The target is an esterase from Archaea. The site is an exposed β-strand and the helix beside it, and the binder is a 66-residue miniprotein.

Target sequence: MREHTSHFRVGFGDTDSTGRVYFPVYVRWIDEAFIEMLRLAGVTFKPDGGLRVDDETLGVTFVIGEYSCRIESPSTYDDQILVRVHVEEVRKKVLRVEALISTPAQDLILAKGGITYVCVDMSSGKSAEIPDKILSRIL

Starting binder: MDEAKALRLARKAIREAAANPDADEMESEEDGYRIIVERYKGGYLAVVIDPDGKAFEYYAAYYDED

Structure prediction before any mutation:
């Protein structure tokens, strides 16, 4: 599974004093959409952050290494938005996810951005190669 | 928006925030850009607002106490 679209509704906890979506919400939306994409492909997180493929624990996790996002139009309380994520690039230890954030009718682009994830070995805390069992599920 | 300039300003502001670990949030202005940096997860989230009001967000998990 190489792409996924998640639906979110802007809550009061998502807005700042101007009534617009608070900046950390965008990275949260992209990250949550990617996590759901993984779940639908049978790749899940344990509570400690460790990844599983089906029932098999792999001893690695994904962490956010870098994020960027250009906000084209603001969003406000009770707006519904679509977050489409896709796997843009896979390197040995790194996964780039790009995101398009739009209105439900997809007639207005609200934001464009992405997250670079780093695969980390949980026992050493160092970057590690992405397991082939994960790659086979998201490519 | 000039995304390359916004990225340079964001990275600069993150370094300045990392050099001042007592501040939870910092604001600055440069060339009509407004830059806001705050702690987020294990790093810093920067928001750069250009003179036209367009926003660019940037986060890196790495930050340096150099």
């Amino acid at each position: 599974m190489r792409e996924h679209t998640s639906h979110f509704r802007v809550g009061f906890g998502d807005t700042d004093s101007t009534g617009r979506v608070y900046f950390p919400v965008y990275v949260r939306w992209i990250d949550e959409a990617f996590i759901e994409m993984l779940r639908l492909a049978g790749v899940t997180f344990k509570p400690d952050g460790g990844l599983r493929v089906d029932d098999e624990t792999l001893g690695v996790t994904f962490v956010i290494g870098e994020y960027s996002c250009r906000i084209e139009s603001p969003s406000t309380y009770d707006d519904q938005i679509l977050v489409r994520v896709h796997v843009e690039e896979v390197r040995k230890k790194v996964l780039r996810v790009e995101a398009l954030i739009s209105t439900p009718a997809q007639d207005l682009i609200l934001a464009k951005g992405g997250i670079t994830y780093v695969c980390v070995d949980m026992s050493s805390g160092k970057s590690a190669e992405i397991p082939d069992k994960i790659l086979s599920r998201i490519l | 928006m000039d995304e390359a300039k916004a990225l340079r300003l964001a990275r600069k502001a993150i370094r300045e925030a990392a050099a001042n670990p007592d501040a939870d949030e910092m604001e600055s202005e440069e060339d009509g850009y407004r830059i806001i940096v705050e702690r987020y997860k294990g790093g810093y989230l920067a928001v750069v607002i250009d003179p036209d009001g367009k926003a660019f967000e940037y986060y890196a998990a790495y930050y340096d106490e150099d």

The binder's fourth strand pairs with the target strand, its A55, E57, Y59 and A61 making backbone hydrogen bonds to target I71, C69, Y67 and G65. One face of this shared sheet meets a hydrophobic target patch around F23, P24, I64, Y67 and I71. The other meets the polar target residues E66, S68 and R70. All structures and binding outcomes here are computational estimates, and none has been measured.

## Candidate 1: L45D

Binder L45, in the third strand, rests against target F23, P24 and Y67. With aspartate there, predicted affinity decreases sharply, and no reliable complex emerges. The likely cause is the cost of burying a charge among nonpolar rings. The starting design remains the running best.

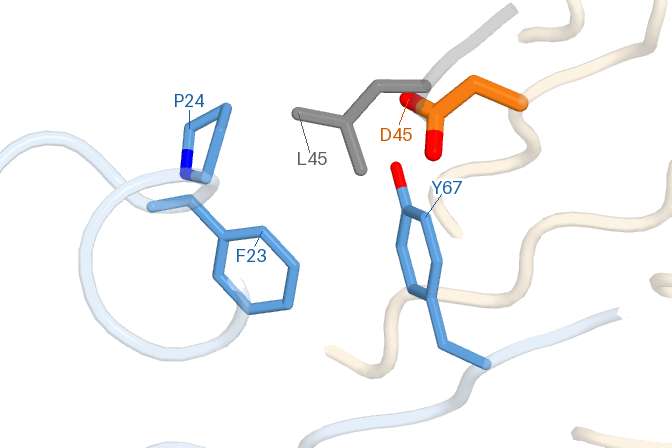
L45D, with the old side chain gray, the new one orange, and target F23, P24 and Y67 blue. Only one of the repeated predictions is pictured each time, with dashes for its possible hydrogen bonds; the discussion ignores those that don't recur across predictions.

## Candidate 2: E16Q/E57L/A60T/D64Y

Binder E57 lies against target F23, Y67 and I71 and hydrogen-bonds to Y67. Binder A60 grazes target G65 and E66, while helical E16 and loop residue D64 have no consistent partner.

The combination is predicted to bind better and becomes the running best. L57 keeps the backbone bond to target C69 and contacts F23 and P24, while the other three positions engage as little as before. Binder A55 gains target F23, L45 loses F23 and P24, and Y40 loses V27. Leucine seems suited to this patch, but no single mutation can take the credit.

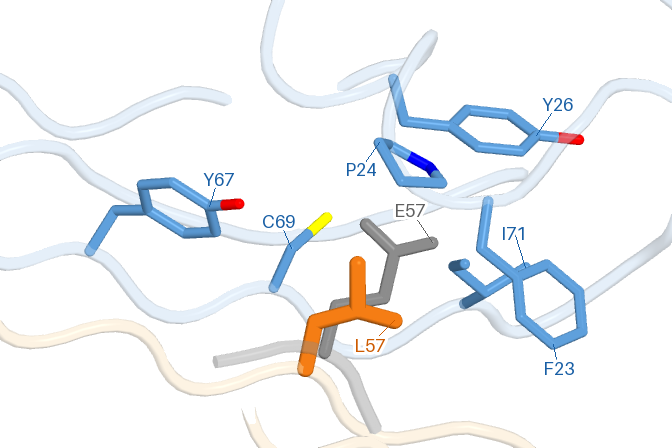
E57L among target F23, P24, Y26, Y67, C69 and I71.

## Candidate 3: E38R

Binder E38, in the second strand, initially hydrogen-bonds to target Y22 but has no persistent contact in the running best. Reversing its charge is predicted to be beneficial, and R38 is carried forward. The arginine has no stable partner here either, so the contacts do not explain the gain.

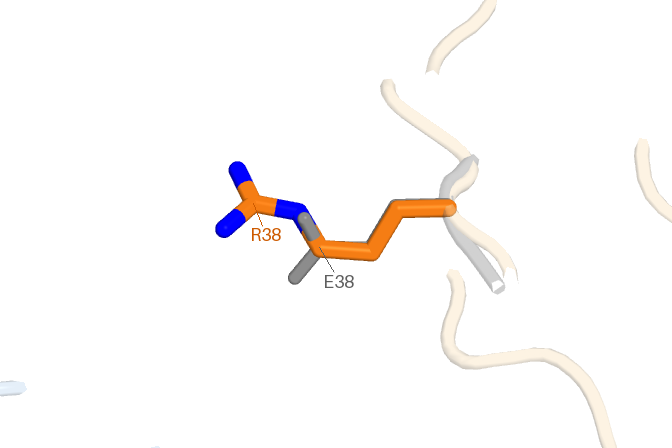
E38R, with no target residue near enough to draw.

## Candidate 4: E3P/L45I/A55H/Y58G

Binder E3 forms a salt bridge with target R70, L45 touches Y67, A55 sits against F23 and I71, and Y58 hydrogen-bonds to E66. Together the mutations are computed to be highly unfavorable, and the binder finds no convincing placement. Proline removes a charge and glycine may loosen the pairing strand, though the four effects cannot be separated.

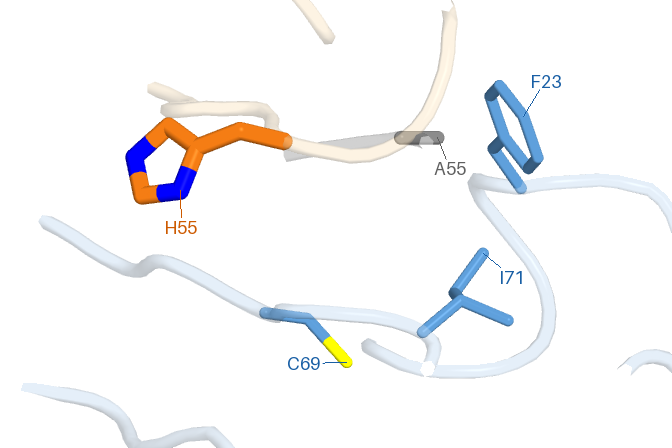
A55H beside target F23, C69 and I71.

## Candidate 5: Q16E/L57Q/Y59W/D66N

Binder L57 contacts target F23 and P24, and Y59 lies across I64, E66 and Y67. Binder Q16 and D66 make no lasting contact. This set is predicted to weaken binding and is dropped.

Q57 hydrogen-bonds to the backbone of target F23, W59 adds G65, and N66 brushes V94, V118 and S127. However, binder R11 loses its salt bridge to target E66, and A55 no longer nestles against I71. These losses may outweigh the additions.

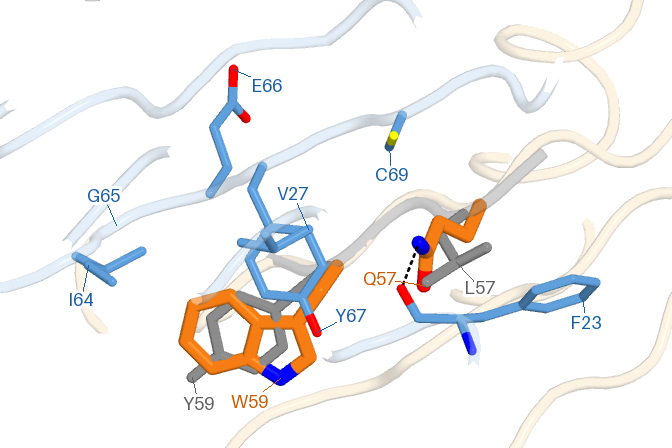
L57Q/Y59W with target F23, V27, I64, G65, E66, Y67 and C69.

## Candidate 6: A55I

Binder A55 touches target F23 and I71 at one end of the paired strands. Isoleucine is predicted to be neutral, so alanine stays. I55 holds target I71 but loses F23, while binder L57 trades P24 for C69. The extra bulk apparently only rearranges the packing.

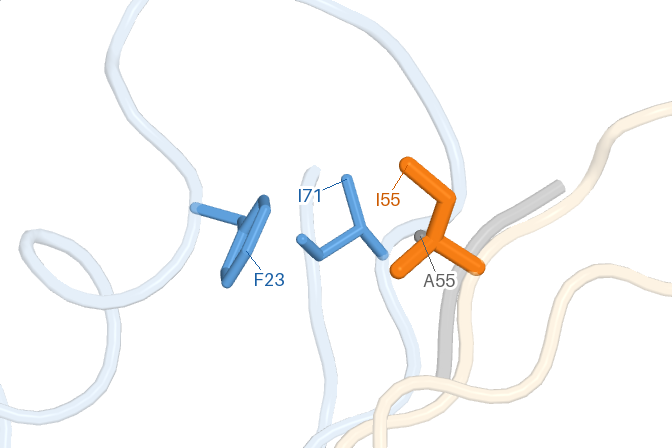
A55I next to target F23 and I71.

## Candidate 7: L57E

This mutation restores the original glutamate where binder L57 meets target F23 and P24. Predicted affinity is essentially unchanged, and leucine is retained. E57 recovers its hydrogen bond to target Y67 and its contact with I71, while binder R38 and Y40 take up F23 and P24. The two arrangements seem comparable, which cautions against attributing candidate 2's gain to leucine alone.

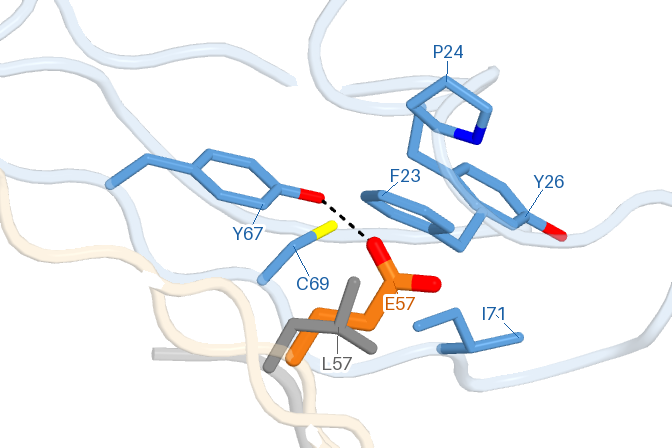
L57E among target F23, P24, Y26, Y67, C69 and I71.

## Candidate 8: A55K

Lysine replaces the binder alanine tucked against target F23 and I71. The candidate is predicted to bind worse and is set aside. The backbone bond to I71 survives, but both packing contacts go, and binder L57 loses target P24. A long, charged side chain probably suits this nonpolar corner less well than alanine or isoleucine.

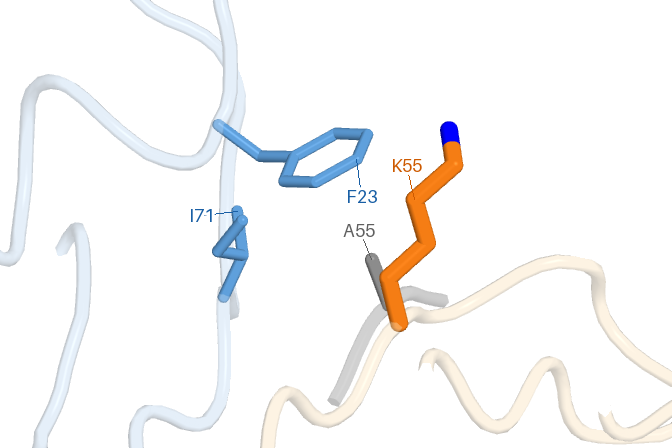
A55K next to target F23 and I71.

## Candidate 9: L57R

Binder L57, against target F23 and P24, now becomes arginine. Predicted affinity decreases steeply, leaving no trustworthy bound structure, and leucine stays. Since glutamate is tolerated, charge as such is an unlikely explanation. Arginine's length or positive sign may be the difficulty.

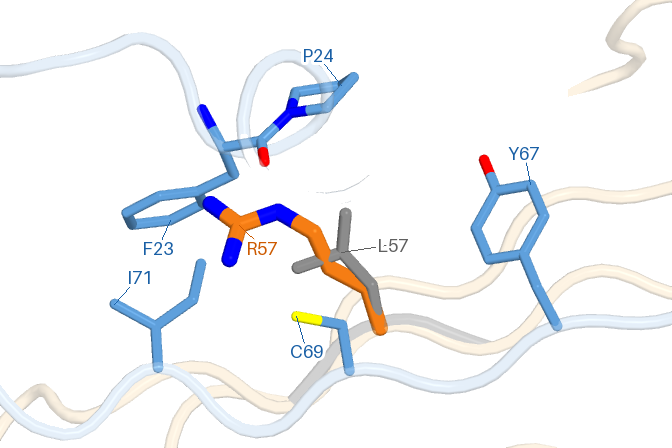
L57R laid onto the earlier design's pose, with target F23, P24, Y67, C69 and I71.

## Candidate 10: M1Y/R11N/A55M/L57M

Binder M1 leans on target R70 and R11 pairs with E66, while A55 and L57 between them cover F23, P24 and I71. The set is predicted to be strongly deleterious and is discarded. With no dependable complex to inspect, a lost salt bridge and crowding by two methionines are both plausible, but neither is isolated.

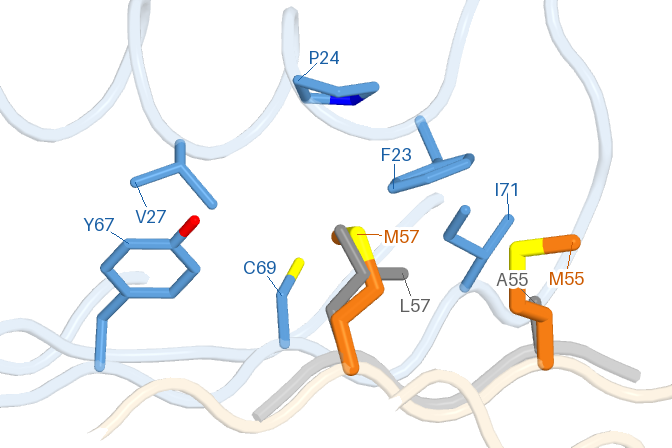
A55M/L57M with target F23, P24, V27, Y67, C69 and I71.

## Candidate 11: Y58M

On the polar face, binder Y58 lies along target E66 and hydrogen-bonds to it. Methionine is predicted to bind far worse and is not kept. It still touches E66, and binder L57 gains I71, but the hydrogen bond is gone. This suggests that the carboxylate needs a polar partner.

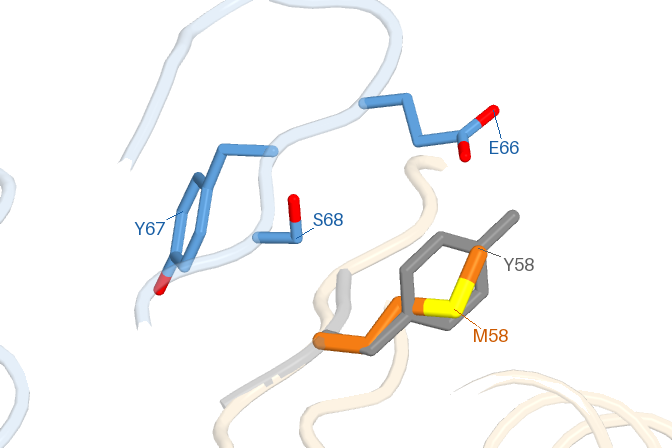
Y58M opposite target E66, Y67 and S68.

## Candidate 12: Y59V

The ring of binder Y59 spans target I64, E66 and Y67. Valine is computed to be very unfavorable and yields no well-defined binding mode, so tyrosine remains. Although valine suits β-strands, it is probably too short to cover the same surface.

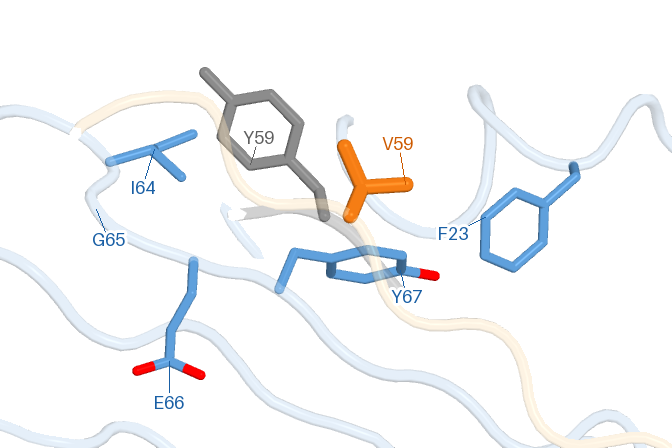
Y59V with target F23, I64, G65, E66 and Y67.

## Candidate 13: L45Y

In the running best, binder L45 touches only target Y67. Tyrosine is predicted to be deleterious, though less so than aspartate earlier, and leucine is kept. Y45 still reaches Y67, while binder L57 shifts from target P24 to I71. The larger ring may disturb its neighbors' packing.

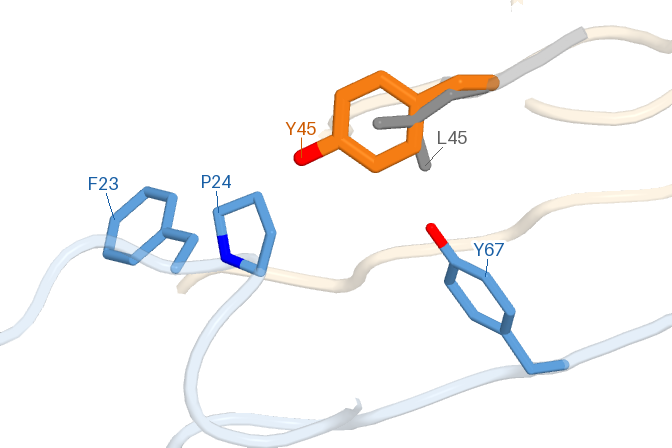
L45Y near target F23, P24 and Y67.

## Candidate 14: Y58W

Tryptophan replaces the binder tyrosine that hydrogen-bonds to target E66. This is predicted to weaken binding greatly, and the running best stands. W58 also hydrogen-bonds to E66, but its ring now rests on S68, and binder R11 loses its salt bridge to E66. A hydrogen bond alone seems insufficient when nothing replaces that charge pair.

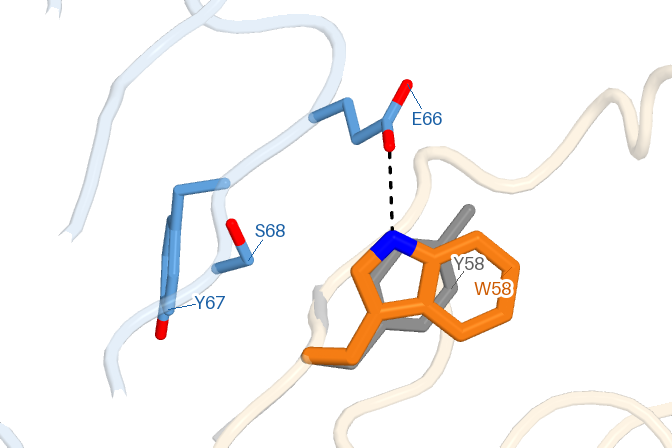
Y58W opposite target E66, Y67 and S68.

## Candidate 15: Y58K

Lysine replaces the same binder tyrosine facing target E66. Predicted affinity increases markedly, making this the running best. K58 forms a salt bridge with E66 as binder R11 gives up its own. Binder R38 now hydrogen-bonds to target Y22, and binder Y63 bonds to the backbone of I64 and touches G65. A positive charge supplied directly from the pairing strand probably serves E66 better than a neutral donor, and the added contacts may also contribute.

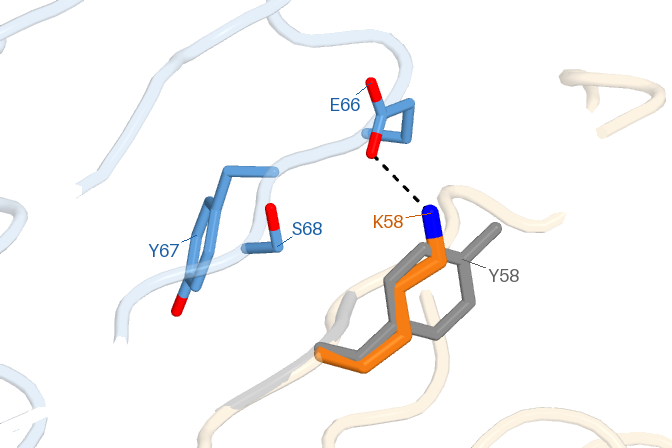
Y58K opposite target E66, Y67 and S68.

## Candidate 16: F56E

Binder F56 covers target S68, C69 and R70. Glutamate is predicted to be severely deleterious and is rejected, with no credible complex obtained. It could in principle pair with R70, but the ring's broad contact appears to matter more.

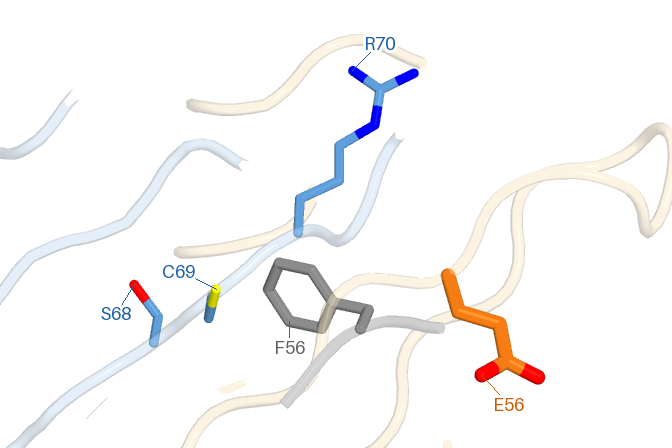
F56E beside target S68, C69 and R70.

## The resulting design

The best design overall is candidate 15, which carries E16Q/E38R/E57L/Y58K/A60T/D64Y and is predicted to bind far better than the start. In its confidently modelled interface, binder Y64 also reaches target G65, E66, T116 and V118, while binder D66 sits near the like-charged target E66.

Final binder: MDEAKALRLARKAIRQAAANPDADEMESEEDGYRIIVRRYKGGYLAVVIDPDGKAFLKYTAYYYED

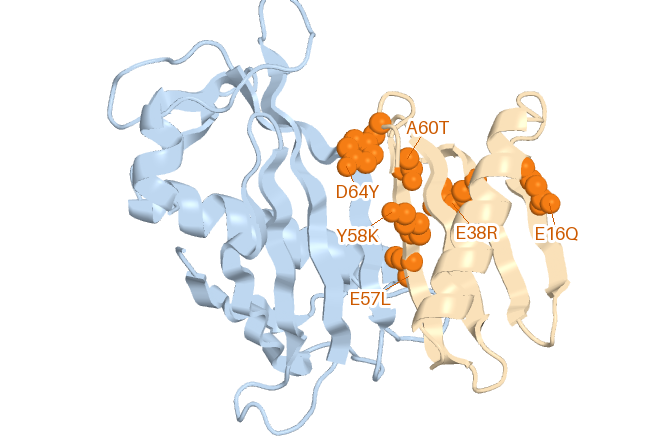
The final complex, with the target pale blue, the binder pale orange, and side chains that differ from the start as orange spheres.

The predictions favor a binder strand, residues 55 to 61, paired with target G65 to I71. On the polar face they favor lysine at 58 against target E66 and phenylalanine at 56 over S68 to R70. Binder M1 and E3 also engage R70, though neither is tested alone.

On the hydrophobic face they favor tyrosine at binder position 59, leucine at 45, alanine or isoleucine at 55, and leucine or glutamate at 57. Nearby, arginine is preferred to glutamate at 38.

They argue against aspartate or tyrosine at 45, lysine at 55, arginine at 57, methionine or tryptophan at 58, and exchanging the rings at 56 and 59 for glutamate and valine, respectively.